Q: The target is a Vibrio protein containing an RNA polymerase sigma-70 region 2 domain: MRSLEMKAPNRKERIDDLLQHVANEVYAFVHESGQTSNEGWVSSVVIQKQLGLKQYCAPIGSSNDTPKSWLFNIVMRRLQEQNKVEYRRAGSRVSYRSSHFH

The starting minibinder is: NSNFAVNMSKKEIKALEQYIKDQEKRLEAAKAALPSLGGSQKKLQKYLIELSEELLMVQKDILKEAKAALAQQ

Predicted complex (target, then binder):
Amino acid sequence: MRSLEMKAPNRKERIDDLLQHVANEVYAFVHESGQTSNEGWVSSVVIQKQLGLKQYCAPIGSSNDTPKSWLFNIVMRRLQEQNKVEYRRAGSRVSYRSSHFH
Amino acid sequence: NSNFAVNMSKKEIKALEQYIKDQEKRLEAAKAALPSLGGSQKKLQKYLIELSEELLMVQKDILKEAKAALAQQ
Repeated sequence: MRSLEMKAPNRKERIDDLLQHVANEVYAFVHESGQTSNEGWVSSVVIQKQLGLKQYCAPIGSSNDTPKSWLFNIVMRRLQEQNKVEYRRAGSRVSYRSSHFH
Repeated sequence: NSNFAVNMSKKEIKALEQYIKDQEKRLEAAKAALPSLGGSQKKLQKYLIELSEELLMVQKDILKEAKAALAQQ
């Protein structure tokens, strides 16, 4: 029974687990959307708009709710570090593609 | 002698209080909207709500420590 008595996740661990769950859903969206896009690329604007990522994590003291940089950037960096998405920049436009795109 | 991690001015404490209040309003609106969602959208929004709750608790802990530190000055 000792192997079944696990320490309850602390808040840091719960946040990390939740971030991974969010990342998994974002990855699935990028992968699926890539099937109908030019060579698998999905723009950062489409990802943020369609998934509504900006509305929950505004920076402290922000006077503007429209920036979507915090949560989106954390999630996409996480996916890049996991080799699940590729990053592309063309001028000011950022796009992502599933690494499993064929 | 202050705790460097939570050394906040009265102005900064008030800003954090307003941020928390605003985020709680957004969170309640997201919860109210959840039943109208389905499939993968609902799954994602559930995770976002849970994440936001955990992050909000972190901000509330920071606020508590900052108020305690200010009161000791």

How does it sit?

A: All structures and outcomes here are computed, so they are plausible but untested. Binder helix 2 lays Leu44, Leu48, Leu51 and Leu55 along a hydrophobic strip including target Ile15, Leu18, Leu19 and Val22, flanked by salt bridges to target Arg11, Arg14 and Glu25. Helix 1 meets the target loop around Pro59. Each mutant is compared with the template, the best design so far.

Q: Binder Arg26 grazes the loop, Leu48 contacts target Val22, Leu53 and Tyr56, and Leu51 contacts target Ile15, Leu18 and Leu19. Does R26K/L48Y/L51R strengthen or weaken the complex?

A: It is predicted to weaken it greatly, leaving no reliable pose. Burying arginine's charge in the hydrophobic strip is a likely cause.

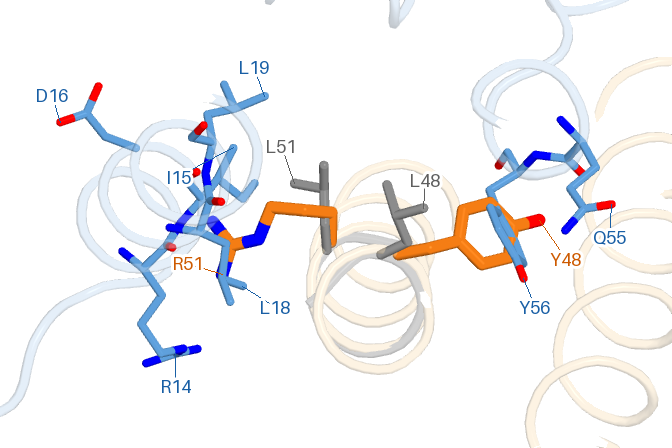
L48Y/L51R overlaid on the template's pose near target Leu18 and Tyr56, with old side chains gray, new ones orange and target residues blue. In every panel, a dashed line is a polar contact in that particular model; the discussion ignores those that don't recur across predictions.

Q: R26I/Q41R replaces binder Arg26 and Gln41, which has no lasting contact. Does it gain or lose affinity?

A: It gains predicted affinity and becomes the template. Binder Ile26 rests on target Gln55, while Arg41 reaches target Leu51 and hydrogen-bonds to its backbone. These additions apparently outweigh lost contacts with target Tyr56 and Ile60.

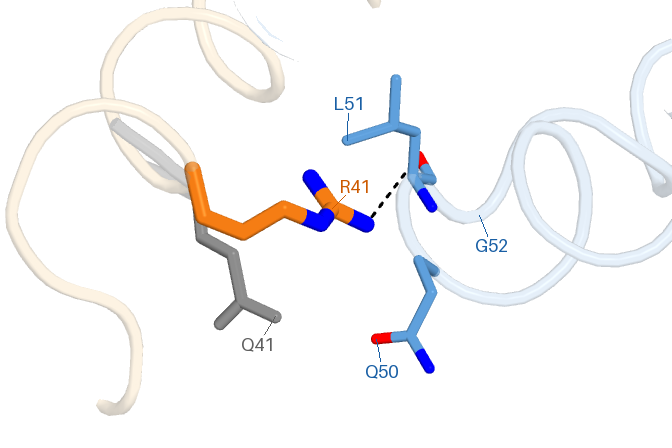
Q41R beside target Gln50, Leu51 and Gly52.

Q: Binder Tyr19 hydrogen-bonds to the target's Cys57 backbone and lies along Cys57 to Pro59; binder Asp22 and Gln23 make little or no contact. Will the target be bound less tightly after Y19F/D22Q/Q23H?

A: No, more tightly in the model, making this the template. Binder Phe19 contacts target Pro59 and Trp70, Gln22 takes over the backbone bond, and His23 also meets target Trp70. Sharing out the polar and ring-packing jobs probably helps.

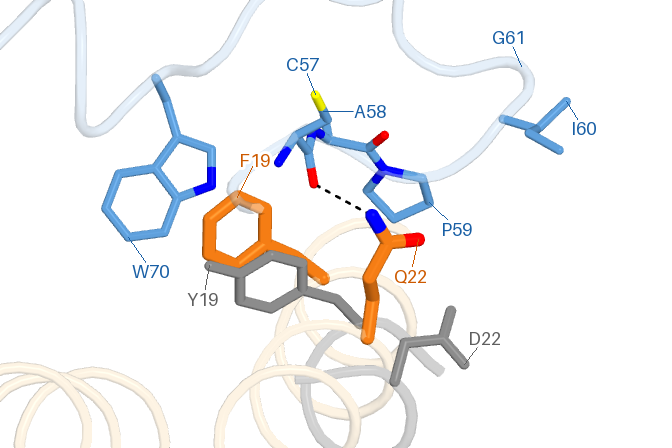
Y19F/D22Q near target Cys57, Pro59 and Trp70.

Q: Binder Gln22 holds that backbone, and Leu44 touches target Val22, Glu25 and Leu51. Does Q22H/L44H bind more tightly?

A: No; predicted binding is far weaker, with no dependable pose. Histidine may suit neither the hydrogen-bond geometry nor the largely greasy site.

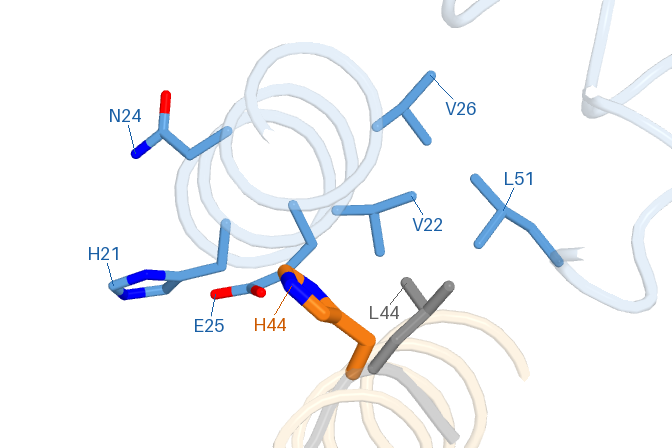
L44H overlaid on the template's pose near target Val22, Glu25 and Leu51.

Q: Binder Phe19 contacts target Pro59 and Trp70, while Ala30 brushes target Tyr56. Is binding diminished in F19Y/A30F?

A: Yes, the model has it diminished. Binder Phe30 gains packing on target Tyr56, but Tyr19 and His23 both miss target Trp70, which may matter more.

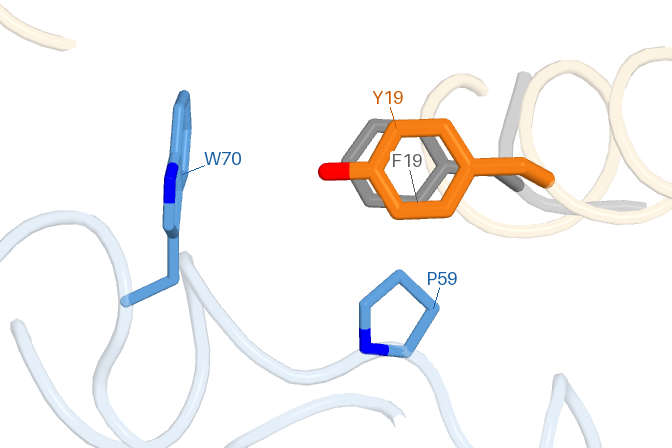
F19Y beside target Pro59 and Trp70.

Q: F19V/L48E changes the same phenylalanine and binder Leu48, which rests on target Val22 and Leu53. Does it strengthen or weaken the complex?

A: It is expected to weaken it sharply, and no convincing pose emerges. Valine probably falls short of the target's rings, and glutamate brings charge into a nonpolar site.

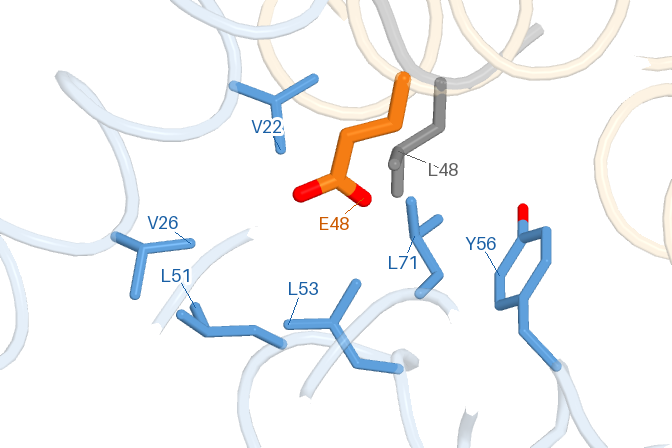
L48E overlaid on the template's pose near target Val22 and Leu53.

Q: Q18N/F19I/L51I changes binder Gln18, barely against target Pro59, plus Phe19 on the rings and Leu51 on the strip. Does it gain or lose affinity?

A: It loses much predicted affinity. Binder Ile51 keeps leucine's partners, but Asn18 has none, Ile19 and His23 miss target Trp70, and Gln22 leaves target Pro59. A loosened helix 1 may be responsible.

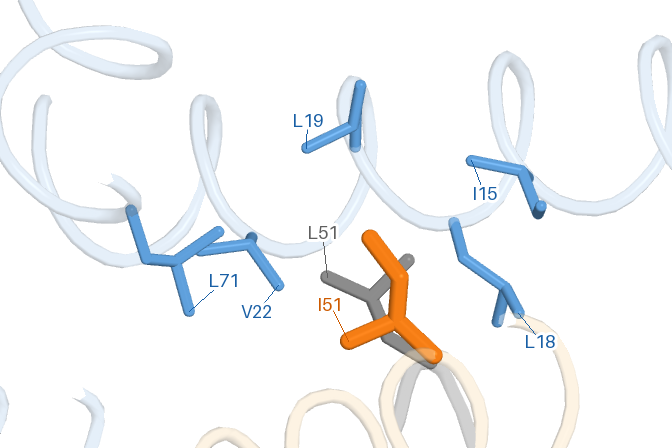
L51I against target Ile15, Leu18 and Leu19.

Q: Binder Lys43 pairs with target Glu25, Leu51 sits on the strip, and Met57 lies against target Arg11. Will binding be less tight after K43Y/L51M/M57G?

A: Yes, much less tight by prediction. Salt bridges to target Glu25 and Arg14 vanish, and binder Met51 trades target Ile15 for Leu71. Glycine hardly reaches target Arg11 and may also destabilize the helix.

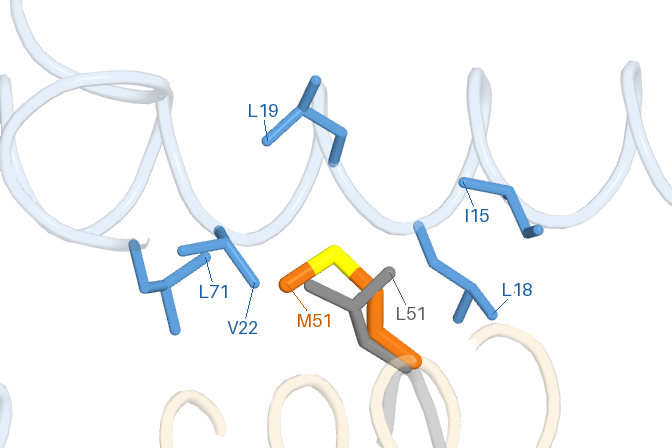
L51M among target Ile15, Leu18, Leu19 and Leu71.

Q: Q22N/K43R changes the binder residues holding the target's Cys57 backbone and Glu25. Does it bind more tightly?

A: No, modelled binding is essentially unchanged, so the template stays. Both interactions survive, presumably because an amide and a positive charge remain.

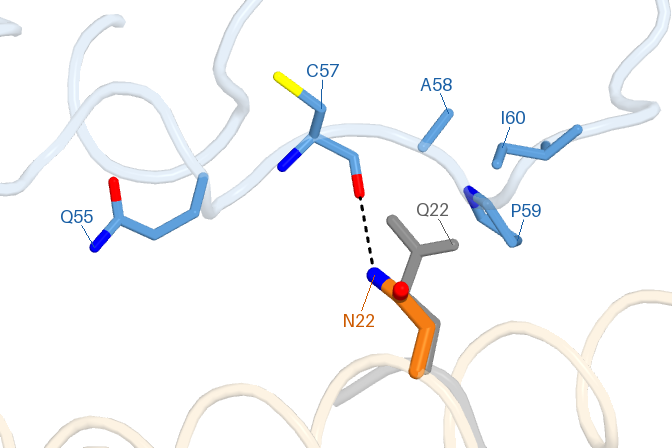
Q22N beside target Cys57 and Pro59.

Q: Binder His23 touches target Trp70, Ile26 touches target Gln55 and Tyr56, and Tyr47 covers target His21 and Glu25. Is binding diminished in H23Q/I26F/Y47D?

A: Yes, severely in the prediction. Binder Phe26 keeps isoleucine's partners, but Gln23 and Phe19 miss target Trp70. Binder Asp47 barely reaches the surface and may repel target Glu25.

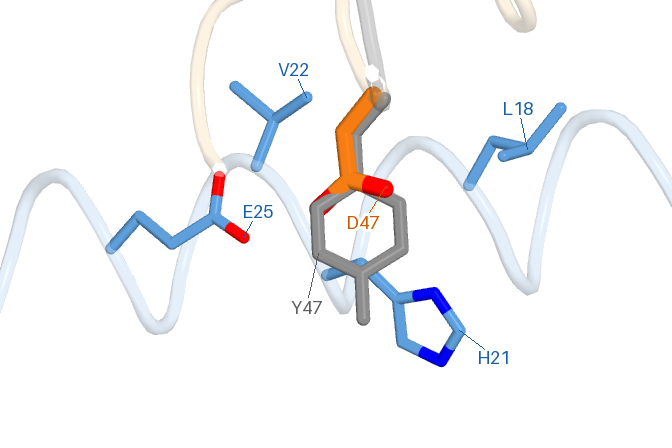
Y47D near target His21 and Glu25.

Q: F19I/D61N changes binder Phe19, on target Pro59 and Trp70, and Asp61, now only grazing target Arg11. Does it strengthen or weaken the complex?

A: It weakens the modelled complex. Binder Asn61 has no steady partner, and Ile19 keeps only target Pro59, again suggesting that reaching the tryptophan matters.

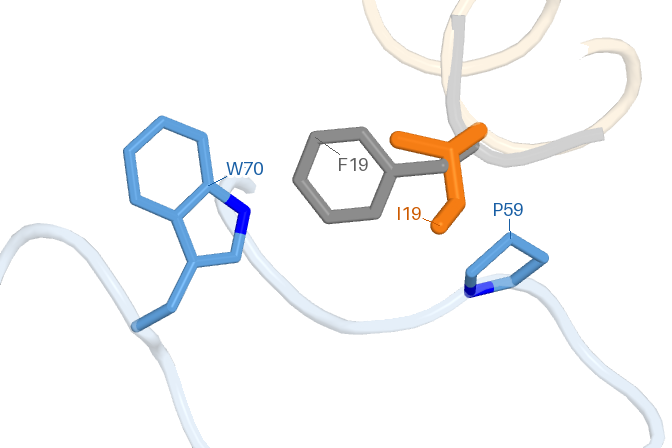
F19I beside target Pro59 and Trp70.

Q: F19L/L44P/E50Y changes binder Phe19 on the rings, Leu44 on the strip, and Glu50, which pairs with target Arg14 and touches Leu18. Does it gain or lose affinity?

A: It loses predicted affinity heavily, with no trustworthy pose. Proline probably disrupts helix 2, though all three substitutions could contribute.

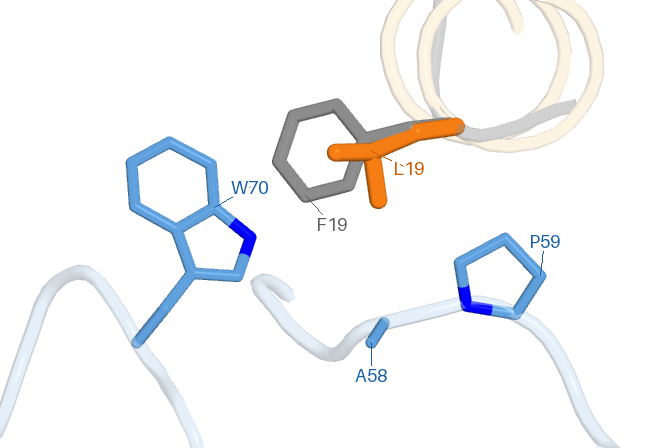
F19L overlaid on the template's pose near target Pro59 and Trp70.

Q: E50D/L55E changes that glutamate and binder Leu55, which contacts target Ile15 and Trp70. Will binding be less tight?

A: Yes, it is expected to be far looser, and the pose is uncertain. A charge between those hydrophobic target residues is probably costly, and aspartate may be too short for target Arg14.

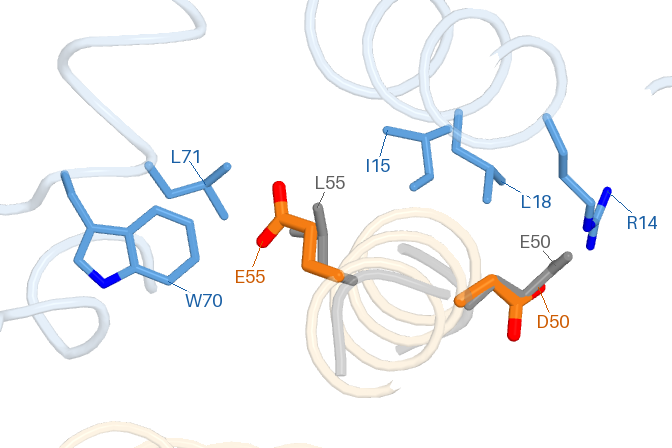
E50D/L55E overlaid on the template's pose near target Arg14, Ile15 and Trp70.

Q: Binder Glu54 bridges target Arg11 and Arg14, and Val58 touches that Arg11. Does E54K/V58F bind more tightly?

A: No; computed binding is weaker. Binder Phe58 adds contact with target Lys12, but Lys54 loses both salt bridges and sits near target Arg14, likely repelling it.

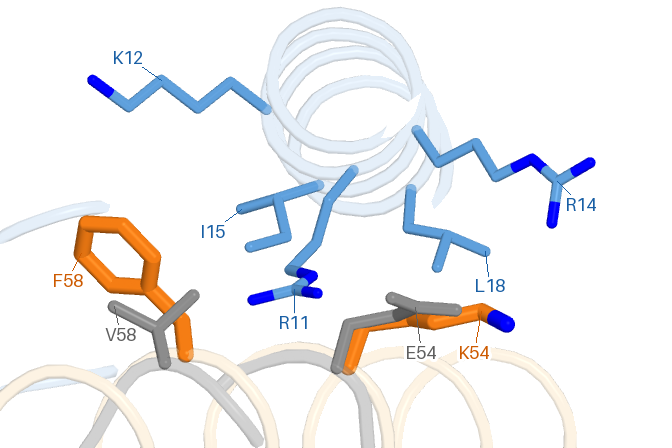
E54K/V58F near target Arg11, Lys12 and Arg14.

Q: Binder Phe19 and Gln22 share target Pro59 and reach target Trp70 and Cys57, respectively. Is binding diminished in F19L/Q22E?

A: Yes, the prediction is weaker. Binder Leu19 shifts to target Cys57, His23 leaves target Trp70, and Glu22, lacking an amide donor, loses the backbone bond. Gains along helix 2 apparently cannot compensate.

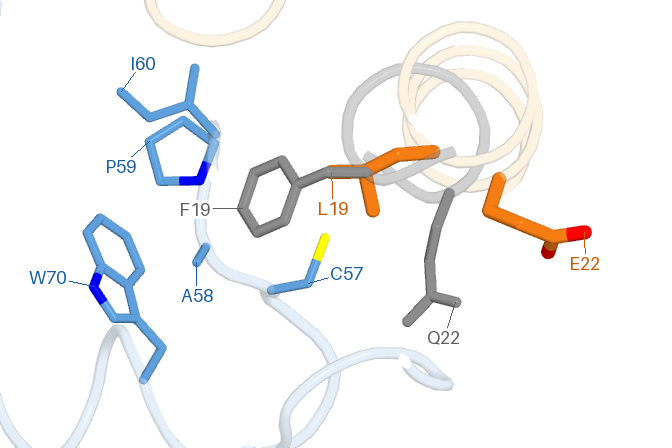
F19L/Q22E near target Cys57, Pro59 and Trp70.

Q: Binder Arg41 bonds to the backbone of target Gln50 and Leu51, while Met57 and, faintly, Asp61 touch target Arg11. Does R41N/M57F/D61V strengthen or weaken the complex?

A: It is predicted to weaken it. Binder Phe57 keeps its partner and Val61 has none. Asn41 seems too short for arginine's bonds, although binder Gln45 picks one up.

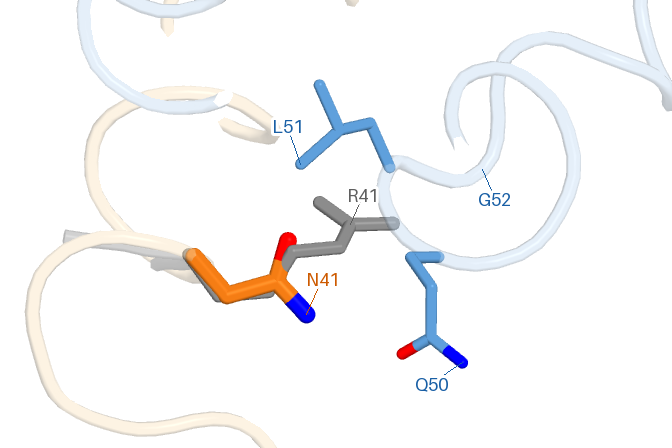
R41N beside target Gln50 and Leu51.

Q: Binder Leu48 and Leu51 line the strip, and Glu50 pairs with target Arg14. Does L48M/E50S/L51Y gain or lose affinity?

A: Neither; predicted affinity is conserved, and the template stays. Binder Met48 adds target Tyr56 and Leu71, and Tyr51 adds target Trp70 and Leu71. This broader packing may offset the salt bridge lost with Ser50.

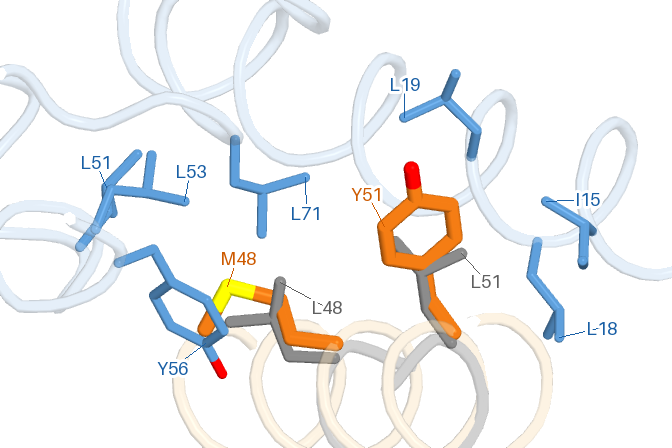
L48M/L51Y near target Leu18, Leu53, Tyr56 and Leu71.

Q: Binder Gln22 holds target Cys57, and His23 meets target Trp70. Will binding be less tight after Q22V/H23I?

A: Yes, according to the model. Neither new residue keeps a steady contact, suggesting that hydrophobicity alone cannot replace the amide and ring.

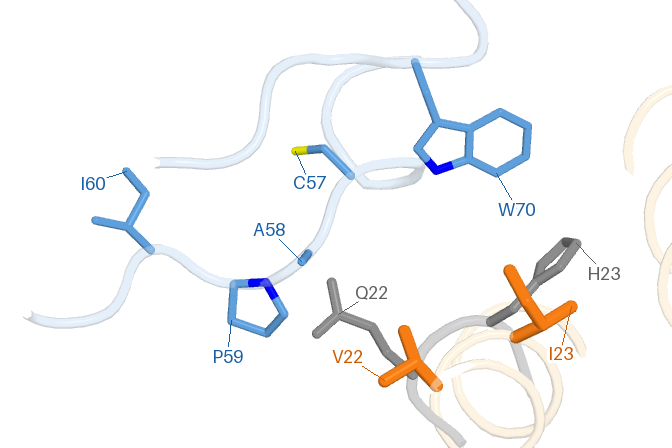
Q22V/H23I near target Cys57, Pro59 and Trp70.

Q: Which design is best overall?

A: The one carrying Y19F/D22Q/Q23H/R26I/Q41R, with a confidently modelled interface and far better predicted binding than the start: NSNFAVNMSKKEIKALEQFIKQHEKILEAAKAALPSLGGSRKKLQKYLIELSEELLMVQKDILKEAKAALAQQ

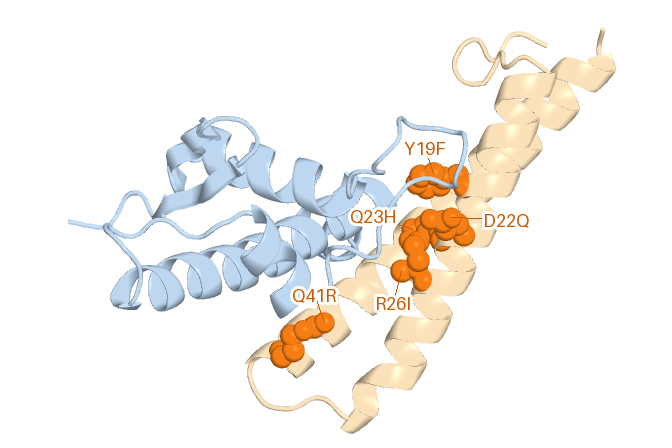
The final complex, with the target pale blue, the binder pale orange and substituted side chains as orange spheres.

Q: What does this target want from a binder?

A: Substitutions always come in groups here, so individual roles are inferred. On binder helix 1, the predictions favor Phe19 and His23 against target Trp70, an amide at 22 for the target's Cys57 backbone, and Ile26 against the loop.

On helix 2, they favor leucines at 44, 48, 51 and 55 along the hydrophobic strip, with Met48 and Tyr51 tolerated together alongside Ser50. Around that core they favor Arg41 reaching the target backbone, lysine or arginine at 43 and tyrosine at 47 by target Glu25, and Glu54 facing target Arg11 and Arg14.

They disfavor charges in the strip, a positive residue at 54, aliphatic replacements for Phe19, and proline or glycine within helix 2.